# Redesigning a minibinder for a pomegranate pentatricopeptide repeat protein

The binder covers a long, mostly helical surface of the pentatricopeptide repeat-containing protein At2g20710, mitochondrial-like, from Punica granatum. One end of this surface offers a tyrosine among small polar side chains, the middle mixes aliphatic and charged residues, and the other end presents arginines and a phenylalanine. The 68-residue minibinder lies across it as two helices joined by a loop.

Target sequence: MDALMQEMKERDCKWDNYTYNTRLNAYTLASDIEGMEKLLWKMEADPSIKMDWNSYVVAANGYLKSGQLEKALATMKKAEKLSNIKNWKRTSEILLTMYGQLGSKDELSQQWNVYKQKGKFDNTTYLAMITSLVRLDDIAGAKKIVEEWECGKIFYDGGIPRFLIGAYCKKGSCDEAEAYVKKTC

Starting binder sequence: SSLKEVLAQDKKDVERRIKERRKKLATTKAKIKAHLASGDRNEEIYNYLVLKAILQAVKLKTFIEAAP

The two are predicted to dock like this:
């Protein structure tokens, strides 16, 4: 009896991650964050259930849709630990943007350095970093990233330096904006 | 370019980027809904779309909050 019950328990633990992730996503689509959280907690507490990168990505999306950005960030950090080399870049990019949202300037900078080591550099990535620094009121940091973008010699997007200039003026630093326009234009 | 011209173009750039990003996010969400409705069990496609939607949503929010 005990051996049979243990075998049945082990067979139940072989439910594929697709089934669990589909159930997590069903809660997210229904806007039932409490149901999603309950299932997620059950999955994490049961050592027979093997969580994967997909499980945490789906859960993080649920938290993001419900406006719980801190929990979304914590969940994405768990996803990063389970990411493979193919998924790691995009996971890193999400973390970068979430650190910008949460005001975690030191972690934002650390994540940027990690992302640069493995990621390709394009205009959308640089603009995302610049945008996060501007949101954090780090205009000097944003300027350094614009300068790094210019040195990288990727496809020119004049909207990038213009966004920085707009940020200077929004902060009330129109004299600095004027100086920057004369230097680059 | 004068500062006035740069700021005017920046405002147009910001408005254009927001509009484009809202469209992209809506398209990604529609693809997720279609994938679920189809009964397709391709987890890689689904998870790519979900990750894409997360990235698009967070980037859009940050951009709106940072823009003038």
């Amino acid at each position: 009896m005990d051996a049979l019950m243990q075998e049945m328990k082990e067979r139940d633990c072989k439910w594929d991650n697709y089934t669990y992730n589909t159930r997590l996503n069903a809660y997210t689509l229904a806007s039932d964050i409490e149901g999603m959280e309950k299932l997620l907690w059950k999955m994490e507490a049961d050592p027979s259930i093997k969580m994967d990168w997909n499980s945490y990505v789906v859960a993080a999306n649920g938290y993001l849709k419900s406006g719980q950005l801190e929990k979304a960030l914590a969940t994405m950090k768990k996803a990063e630990k389970l990411s493979n080399i193919k998924n790691w870049k995009r996971t890193s990019e999400i973390l970068l943007t979430m650190y910008g949202q949460l005001g975690s300037k030191d972690e934002l900078s650390q994540q940027w350095n990690v992302y640069k080591q493995k990621g390709k550099f394009d205009n959308t990535t640089y603009l995302a970093m610049i945008t996060s620094l501007v949101r954090l009121d780090d205009i000097a940091g944003a300027k350094k990233i614009v300068e790094e973008w210019e040195c990288g010699k990727i496809f020119y997007d004049g909207g990038i330096p213009r966004f920085l200039i707009g940020a200077y003026c929004k902060k009330g630093s129109c004299d600095e904006a004027e100086a920057y326009v004369k230097k680059t234009c | 370019s004068s500062l006035k011209e740069v700021l005017a173009q920046d405002k147009k750039d910001v408005e254009r980027r927001i509009k484009e990003r809202r469209k992209k996010l809506a398209t990604t969400k529609a693809k997720i809904k279609a994938h679920l409705a189809s009964g397709d069990r391709n987890e890689e496609i689904y998870n790519y779309l979900v990750l894409k939607a997360i990235l698009q949503a967070v980037k859009l929010k940050t951009f709106i909050e940072a823009a003038p």

All structures and binding changes here are computed predictions, not laboratory observations. Each round makes one or two replacements in the template, meaning the best design so far, and is judged against it.

## Round 1: E43P and Y48H

In helix 2, the binder's Glu43 rests against target Tyr18, hydrogen-bonds to Asn21 and sits near the like charge of Asp52. Binder Tyr48 leans on target Arg90. My read on this pair is probably a large loss in predicted affinity.

The variant has no reliable docked position, so its contacts cannot be read. Proline lacks a backbone amide hydrogen and may disturb the helix, though the smaller ring at position 48 could also contribute. The starting design remains the template.

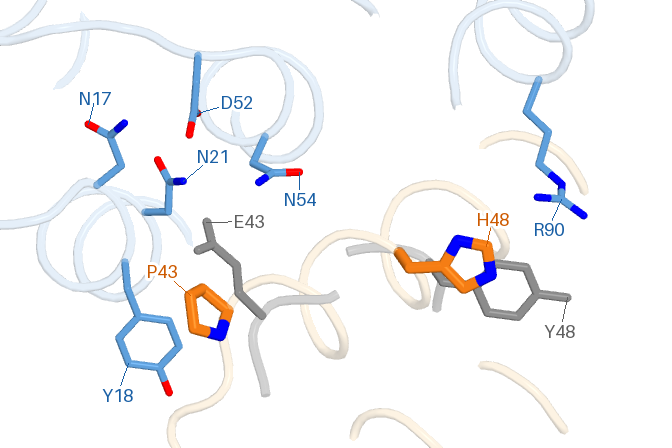
E43P and Y48H are overlaid on the template's pose near target Tyr18, Asn21, Asp52 and Arg90, with old side chains gray, new ones orange and target residues blue. Dashes in these pictures mark polar contacts in a single prediction; only those that persist from model to model count as bonds in the text.

## Round 2: L55A

Binder Leu55, midway along helix 2, touches target Glu93 and Ile94. With L55A, predicted binding to the target rises sharply.

Ala55 keeps only the contact with Glu93. Farther away, binder His35 and Arg41 gain hydrogen bonds to target Tyr18 and Thr19, respectively, and binder Tyr46 trades its packing on target Asn25 for Tyr18. Binder Asn47 loses its hydrogen bond to target Asn54, and binder Val50 leaves target Asn61. These distant changes suggest that removing bulk lets the helix settle differently. L55A enters the template.

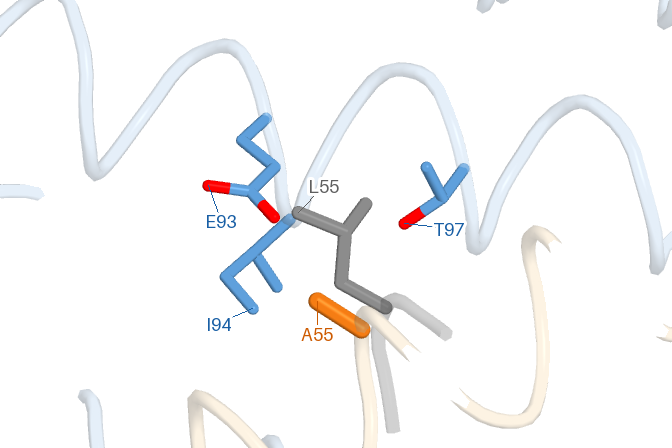
L55A is shown with target Glu93, Ile94 and Thr97.

## Round 3: D10K and N47H

Binder Asp10 in helix 1 lies against target Arg162, while binder Asn47 in helix 2 touches target Asn54. For the binder carrying both replacements, modelled association is strongly disfavored relative to the template.

No dependable arrangement of the complex emerges. Lysine may be repelled by Arg162, and histidine may crowd Asn54, but their effects cannot be separated. Neither is kept.

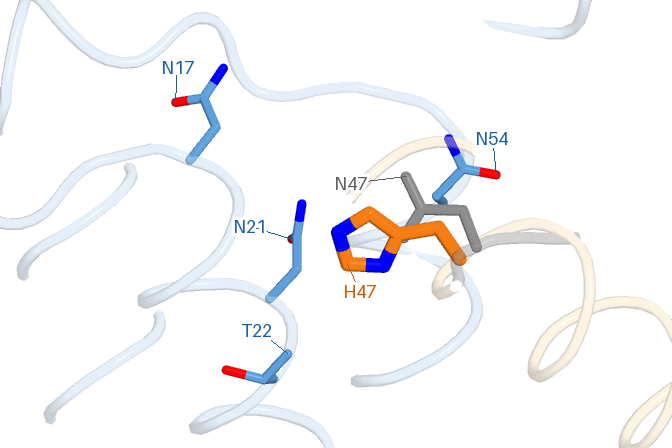
N47H is overlaid on the template's pose among target Asn17, Asn21, Thr22 and Asn54.

## Round 4: Q9K and D13M

Both binder positions face target Arg162 from helix 1: Gln9 rests on it and Asp13 forms a salt bridge with it. The predicted affinity class for this pair is essentially unaltered.

Lys9 only grazes the arginine, and Met13 lies against target Gly159. Binder Ala66 gains contact with target Phe163 as binder Val14 loses it, and binder Leu7 leaves target Ile165. New packing may offset the missing salt bridge. The template stands.

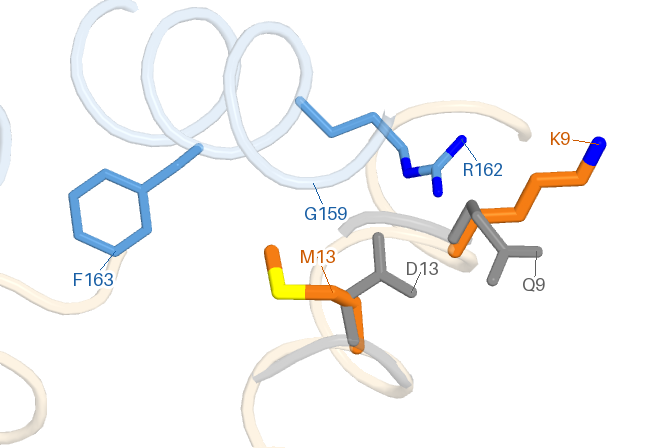
D13M and Q9K appear beside target Gly159, Arg162 and Phe163.

## Round 5: I54M

Binder Ile54 sits in the middle of helix 2, against target Val57, Val58 and Asn61. I54M is a predicted loss for binding.

Methionine keeps Asn61 and reaches target Ala60, Leu64, Met76 and Ile94, but leaves both valines. Contacts shift along the helix, with binder Tyr46 and Asn47 gaining and Val50, Leu51 and Lys59 losing. Compact, branched isoleucine probably seats the helix better than a flexible chain with a longer reach. Ile54 stays.

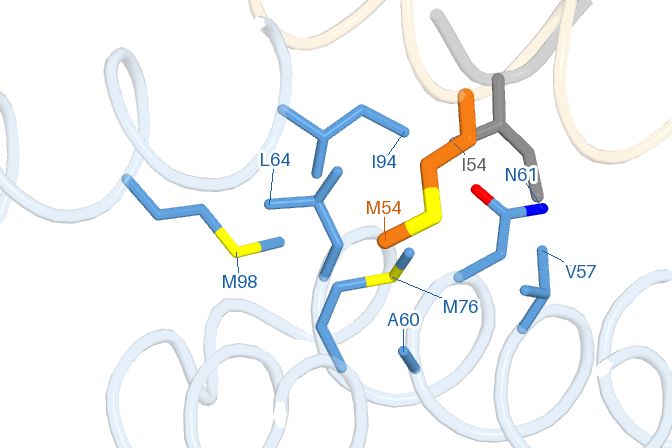
I54M is shown among target Val57, Ala60, Asn61, Leu64, Met76 and Ile94.

## Round 6: F63M

Late in helix 2, binder Phe63 presses against target Thr131 and Phe163. With F63M, computed binding deteriorates greatly versus the template.

Met63 finds no lasting partner, and binder Leu7, Gln9 and Val14 lose their respective contacts with target Ile165, Arg162 and Phe163. The rigid ring may both cover this patch and brace helix 1. Phe63 is retained.

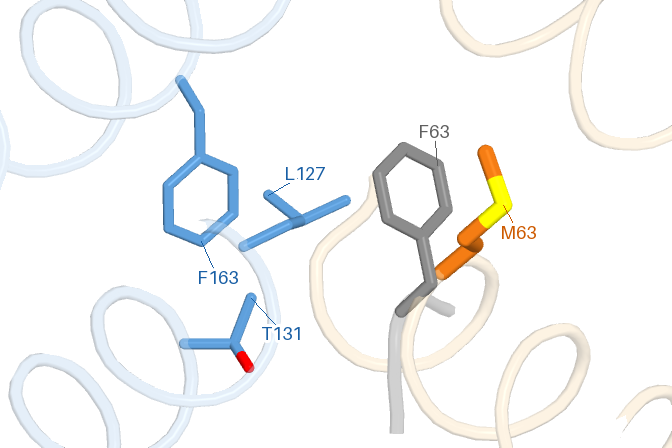
F63M is drawn with target Leu127, Thr131 and Phe163.

## Round 7: Q9L and D10Y

Binder Gln9 and Asp10, neighbors in helix 1, both touch target Arg162. I read this pair as a probable gain in modelled affinity.

Leu9 stays on Arg162, while Tyr10 spans target Arg162, Phe163 and Gly166. Elsewhere, binder Tyr46, Glu65 and Ala66 add contacts, and Leu7, Val14 and Glu43 shed some. An aromatic ring can lie along an arginine and fill the space above a glycine, which plausibly helps, although neither replacement is tested alone. Both join L55A in the template.

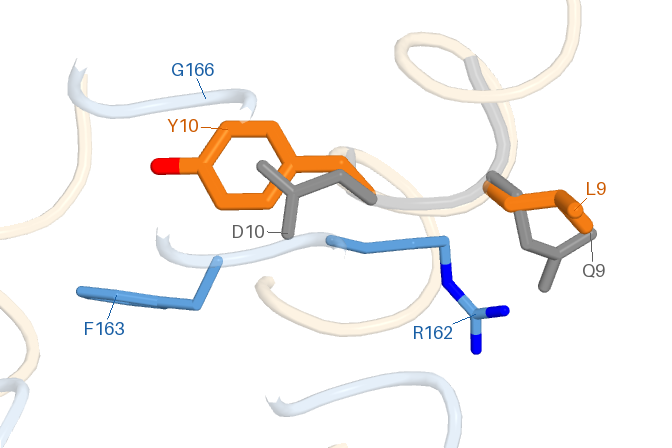
D10Y and Q9L are shown with target Arg162, Phe163 and Gly166.

## Round 8: N47D and E65Q

Binder Asn47 touches target Asn54. At the far end of helix 2, binder Glu65 makes a salt bridge with target Arg135 and a hydrogen bond to Gln101. Given these replacements, predicted binding drops steeply.

Asp47 hydrogen-bonds to target Asn21, and Gln65 holds Arg135 by packing and a hydrogen bond, without the charge pairing. Binder His35 and Asp40 lose their hydrogen bonds to target Tyr18, and binder Arg41 loses its salt bridge to target Asp16. Both ends of helix 2 seem less well anchored, and either replacement could be responsible. Both are set aside.

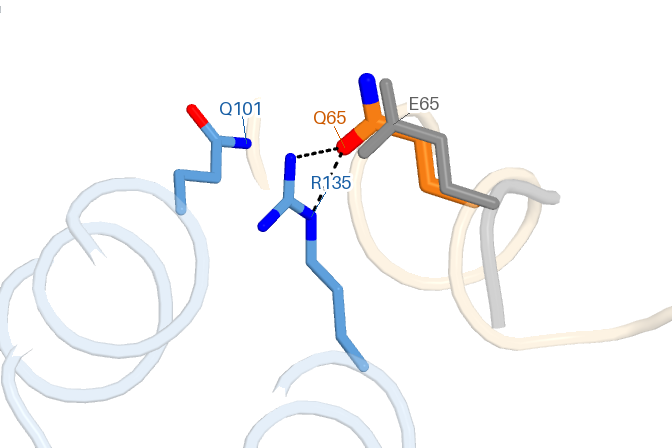
E65Q appears next to target Gln101 and Arg135.

## Round 9: V58M

Binder Val58 in helix 2 nestles among target Leu64, Thr97, Met98 and Gln101. For the binder carrying V58M, expected association is on par with the template.

Met58 leaves Leu64 but keeps the others, and binder Lys59 picks up target Ala128. The site apparently accommodates a longer chain without rewarding it. Val58 stays.

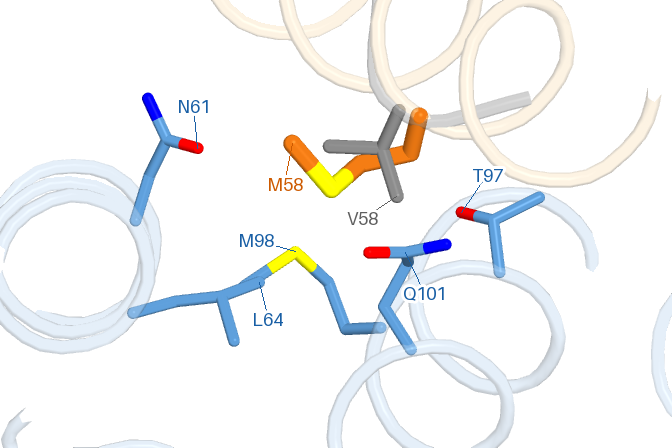
V58M is drawn among target Asn61, Leu64, Thr97, Met98 and Gln101.

## Round 10: Y46F

Early in helix 2, binder Tyr46 rests on target Tyr18, Asn21 and Thr22. Predicted affinity with Y46F is severely compromised.

The variant cannot be placed on the target with confidence. Only a hydroxyl is removed, so that group probably suits these polar surroundings. The template shows no hydrogen bond from it, however, and the contacts do not explain so large an effect. Tyr46 is kept.

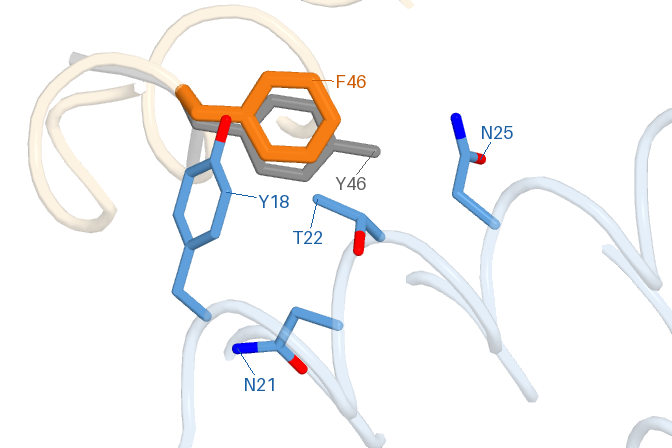
Y46F is overlaid on the template's pose beside target Tyr18, Asn21, Thr22 and Asn25.

## Round 11: V50A

One turn farther along helix 2, binder Val50 meets target Asn25. V50A is a large loss for computed binding.

Ala50 scarcely reaches Asn25, and distant binder Ala66 loses target Phe163. Valine may be a spacer that sets how the helix lies, with alanine too short for the job. The template is unchanged.

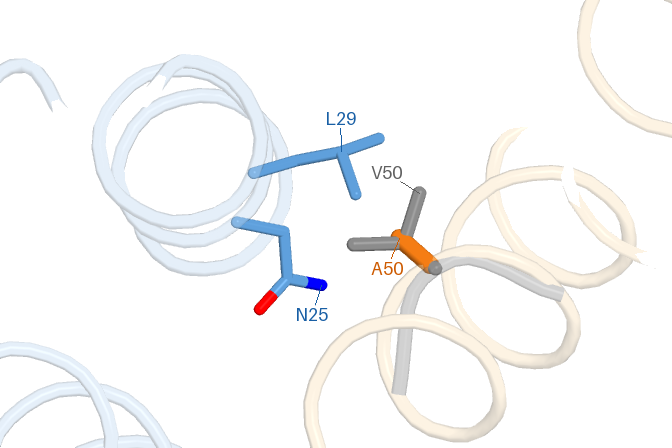
V50A is shown near target Asn25 and Leu29, with the old binder overlaid on the new pose.

## Round 12: L3E and L9A

In helix 1, binder Leu3 covers target Cys169 and Ala177, and binder Leu9 lies along target Arg162. With this pair, predicted binding deteriorates markedly versus the template.

No trustworthy complex results. Glutamate brings a charge to a nonpolar patch and alanine offers the arginine less surface, so either could be costly. Both leucines remain.

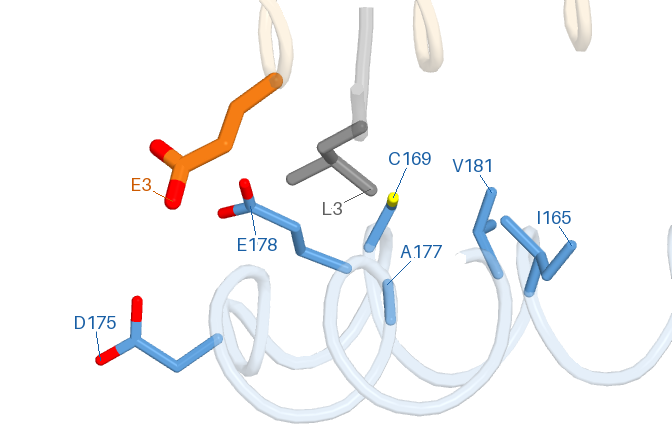
L3E appears with target Ile165, Cys169, Asp175, Ala177, Glu178 and Val181.

## Round 13: R17T and V58L

Binder Arg17 in helix 1 rests on target Leu127 and forms a salt bridge with Asp157. Binder Val58 contacts target Leu64, Thr97, Met98 and Gln101. My read here is probably a large fall in computed affinity.

Thr17 has no consistent contact with the target, while Leu58 keeps all but Gln101. Binder His35 and Arg41 lose their polar links to target Tyr18, Asp16 and Thr19, and binder Lys59 approaches the like charge of target Arg90. Since methionine is tolerated at position 58, losing Arg17 is a plausible cause, but leucine's different shape may also matter. Neither is carried forward.

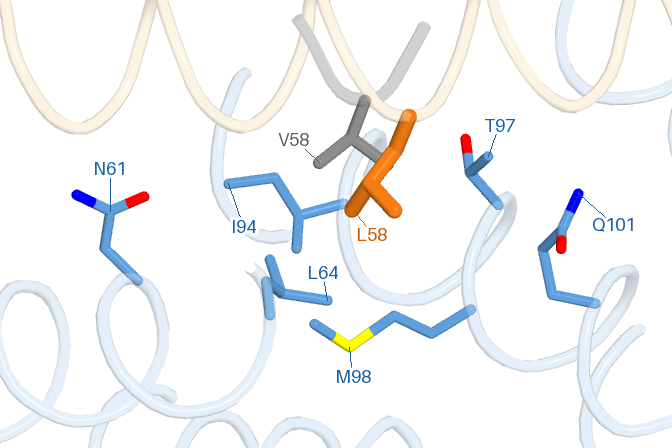
V58L is shown among target Leu64, Ile94, Thr97, Met98 and Gln101.

## Round 14: L9F and K59Q

Binder Leu9 touches target Arg162, and binder Lys59 in helix 2 pairs with the charge of target Glu93 while resting on Thr97. Given these replacements, modelled binding stays about level.

Phe9 still covers Arg162, and Gln59 hydrogen-bonds to both Glu93 and Thr97. Binder Asn47 gains a backbone hydrogen bond with target Arg90, while binder Arg17 leaves target Leu127 and nears the positive Arg162. The new hydrogen bonds may balance the lost salt bridge. The template stands.

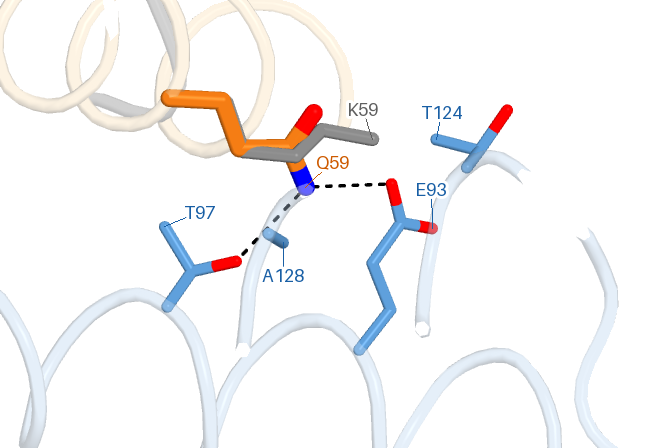
K59Q is drawn with target Glu93, Thr97, Thr124 and Ala128.

## Round 15: D13L

Binder Asp13 in helix 1 holds a salt bridge with target Arg162. For the binder carrying D13L, predicted association is heavily disfavored relative to the template.

Its position on the target is too uncertain to give contacts. The lost charge may not be the whole explanation, because methionine here, alongside Q9K, is tolerated in round 4. Leucine's branching may fit poorly, or the salt bridge may matter more now that binder Asp10 is gone. Asp13 stays.

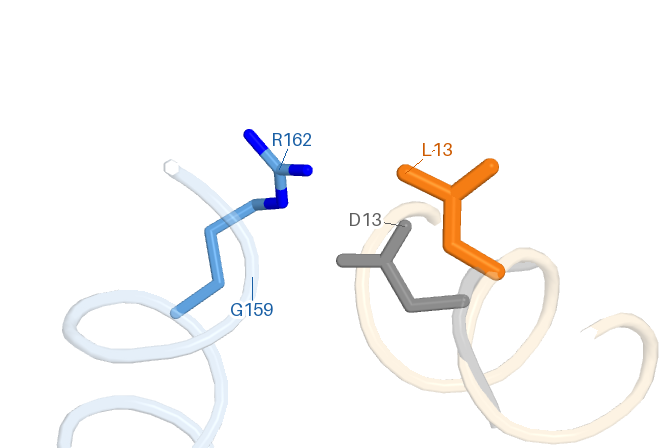
D13L is overlaid on the template's pose near target Gly159 and Arg162.

## What this target wants from a binder

The best design carries Q9L, D10Y and L55A. It is predicted to bind far better than the start, with a confidently modelled interface.

Final binder sequence: SSLKEVLALYKKDVERRIKERRKKLATTKAKIKAHLASGDRNEEIYNYLVLKAIAQAVKLKTFIEAAP

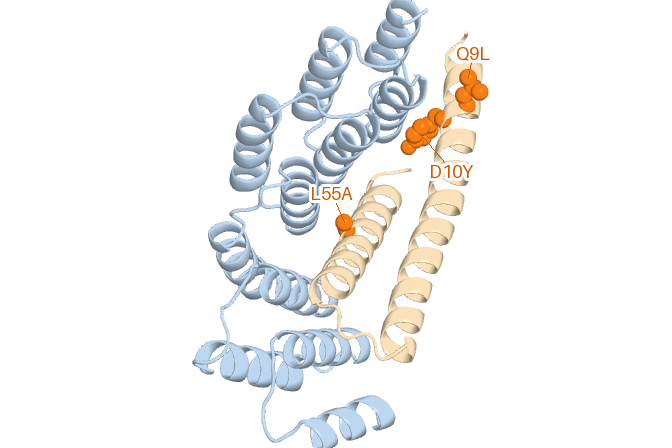
The whole final complex shows the target in pale blue and the binder in pale orange, with side chains that differ from the start as orange spheres.

Along binder helix 2, the predictions favor closely matched sizes: small alanine at 55, branched valine at 50 and isoleucine at 54. They also favor Tyr46, with its hydroxyl, beside target Tyr18, and the ring of binder Phe63 against target Phe163. Methionine is disfavored at 54 and 63 but tolerated at 58, and glutamine at 59 is tolerated alongside L9F.

Along binder helix 1, the predictions favor Leu9 and Tyr10 together around target Arg162, with aspartate rather than leucine at 13. Evidence from paired replacements, which is less certain, supports keeping the binder's nonpolar Leu3, neutral Asn47, and the charges of Arg17 and Glu65 opposite target Asp157 and Arg135. It also argues against combining proline at 43 with histidine at 48. Overall, the predictions favor side chains that let both helices lie snugly along the target, and simply reaching more target residues is no guarantee of a gain.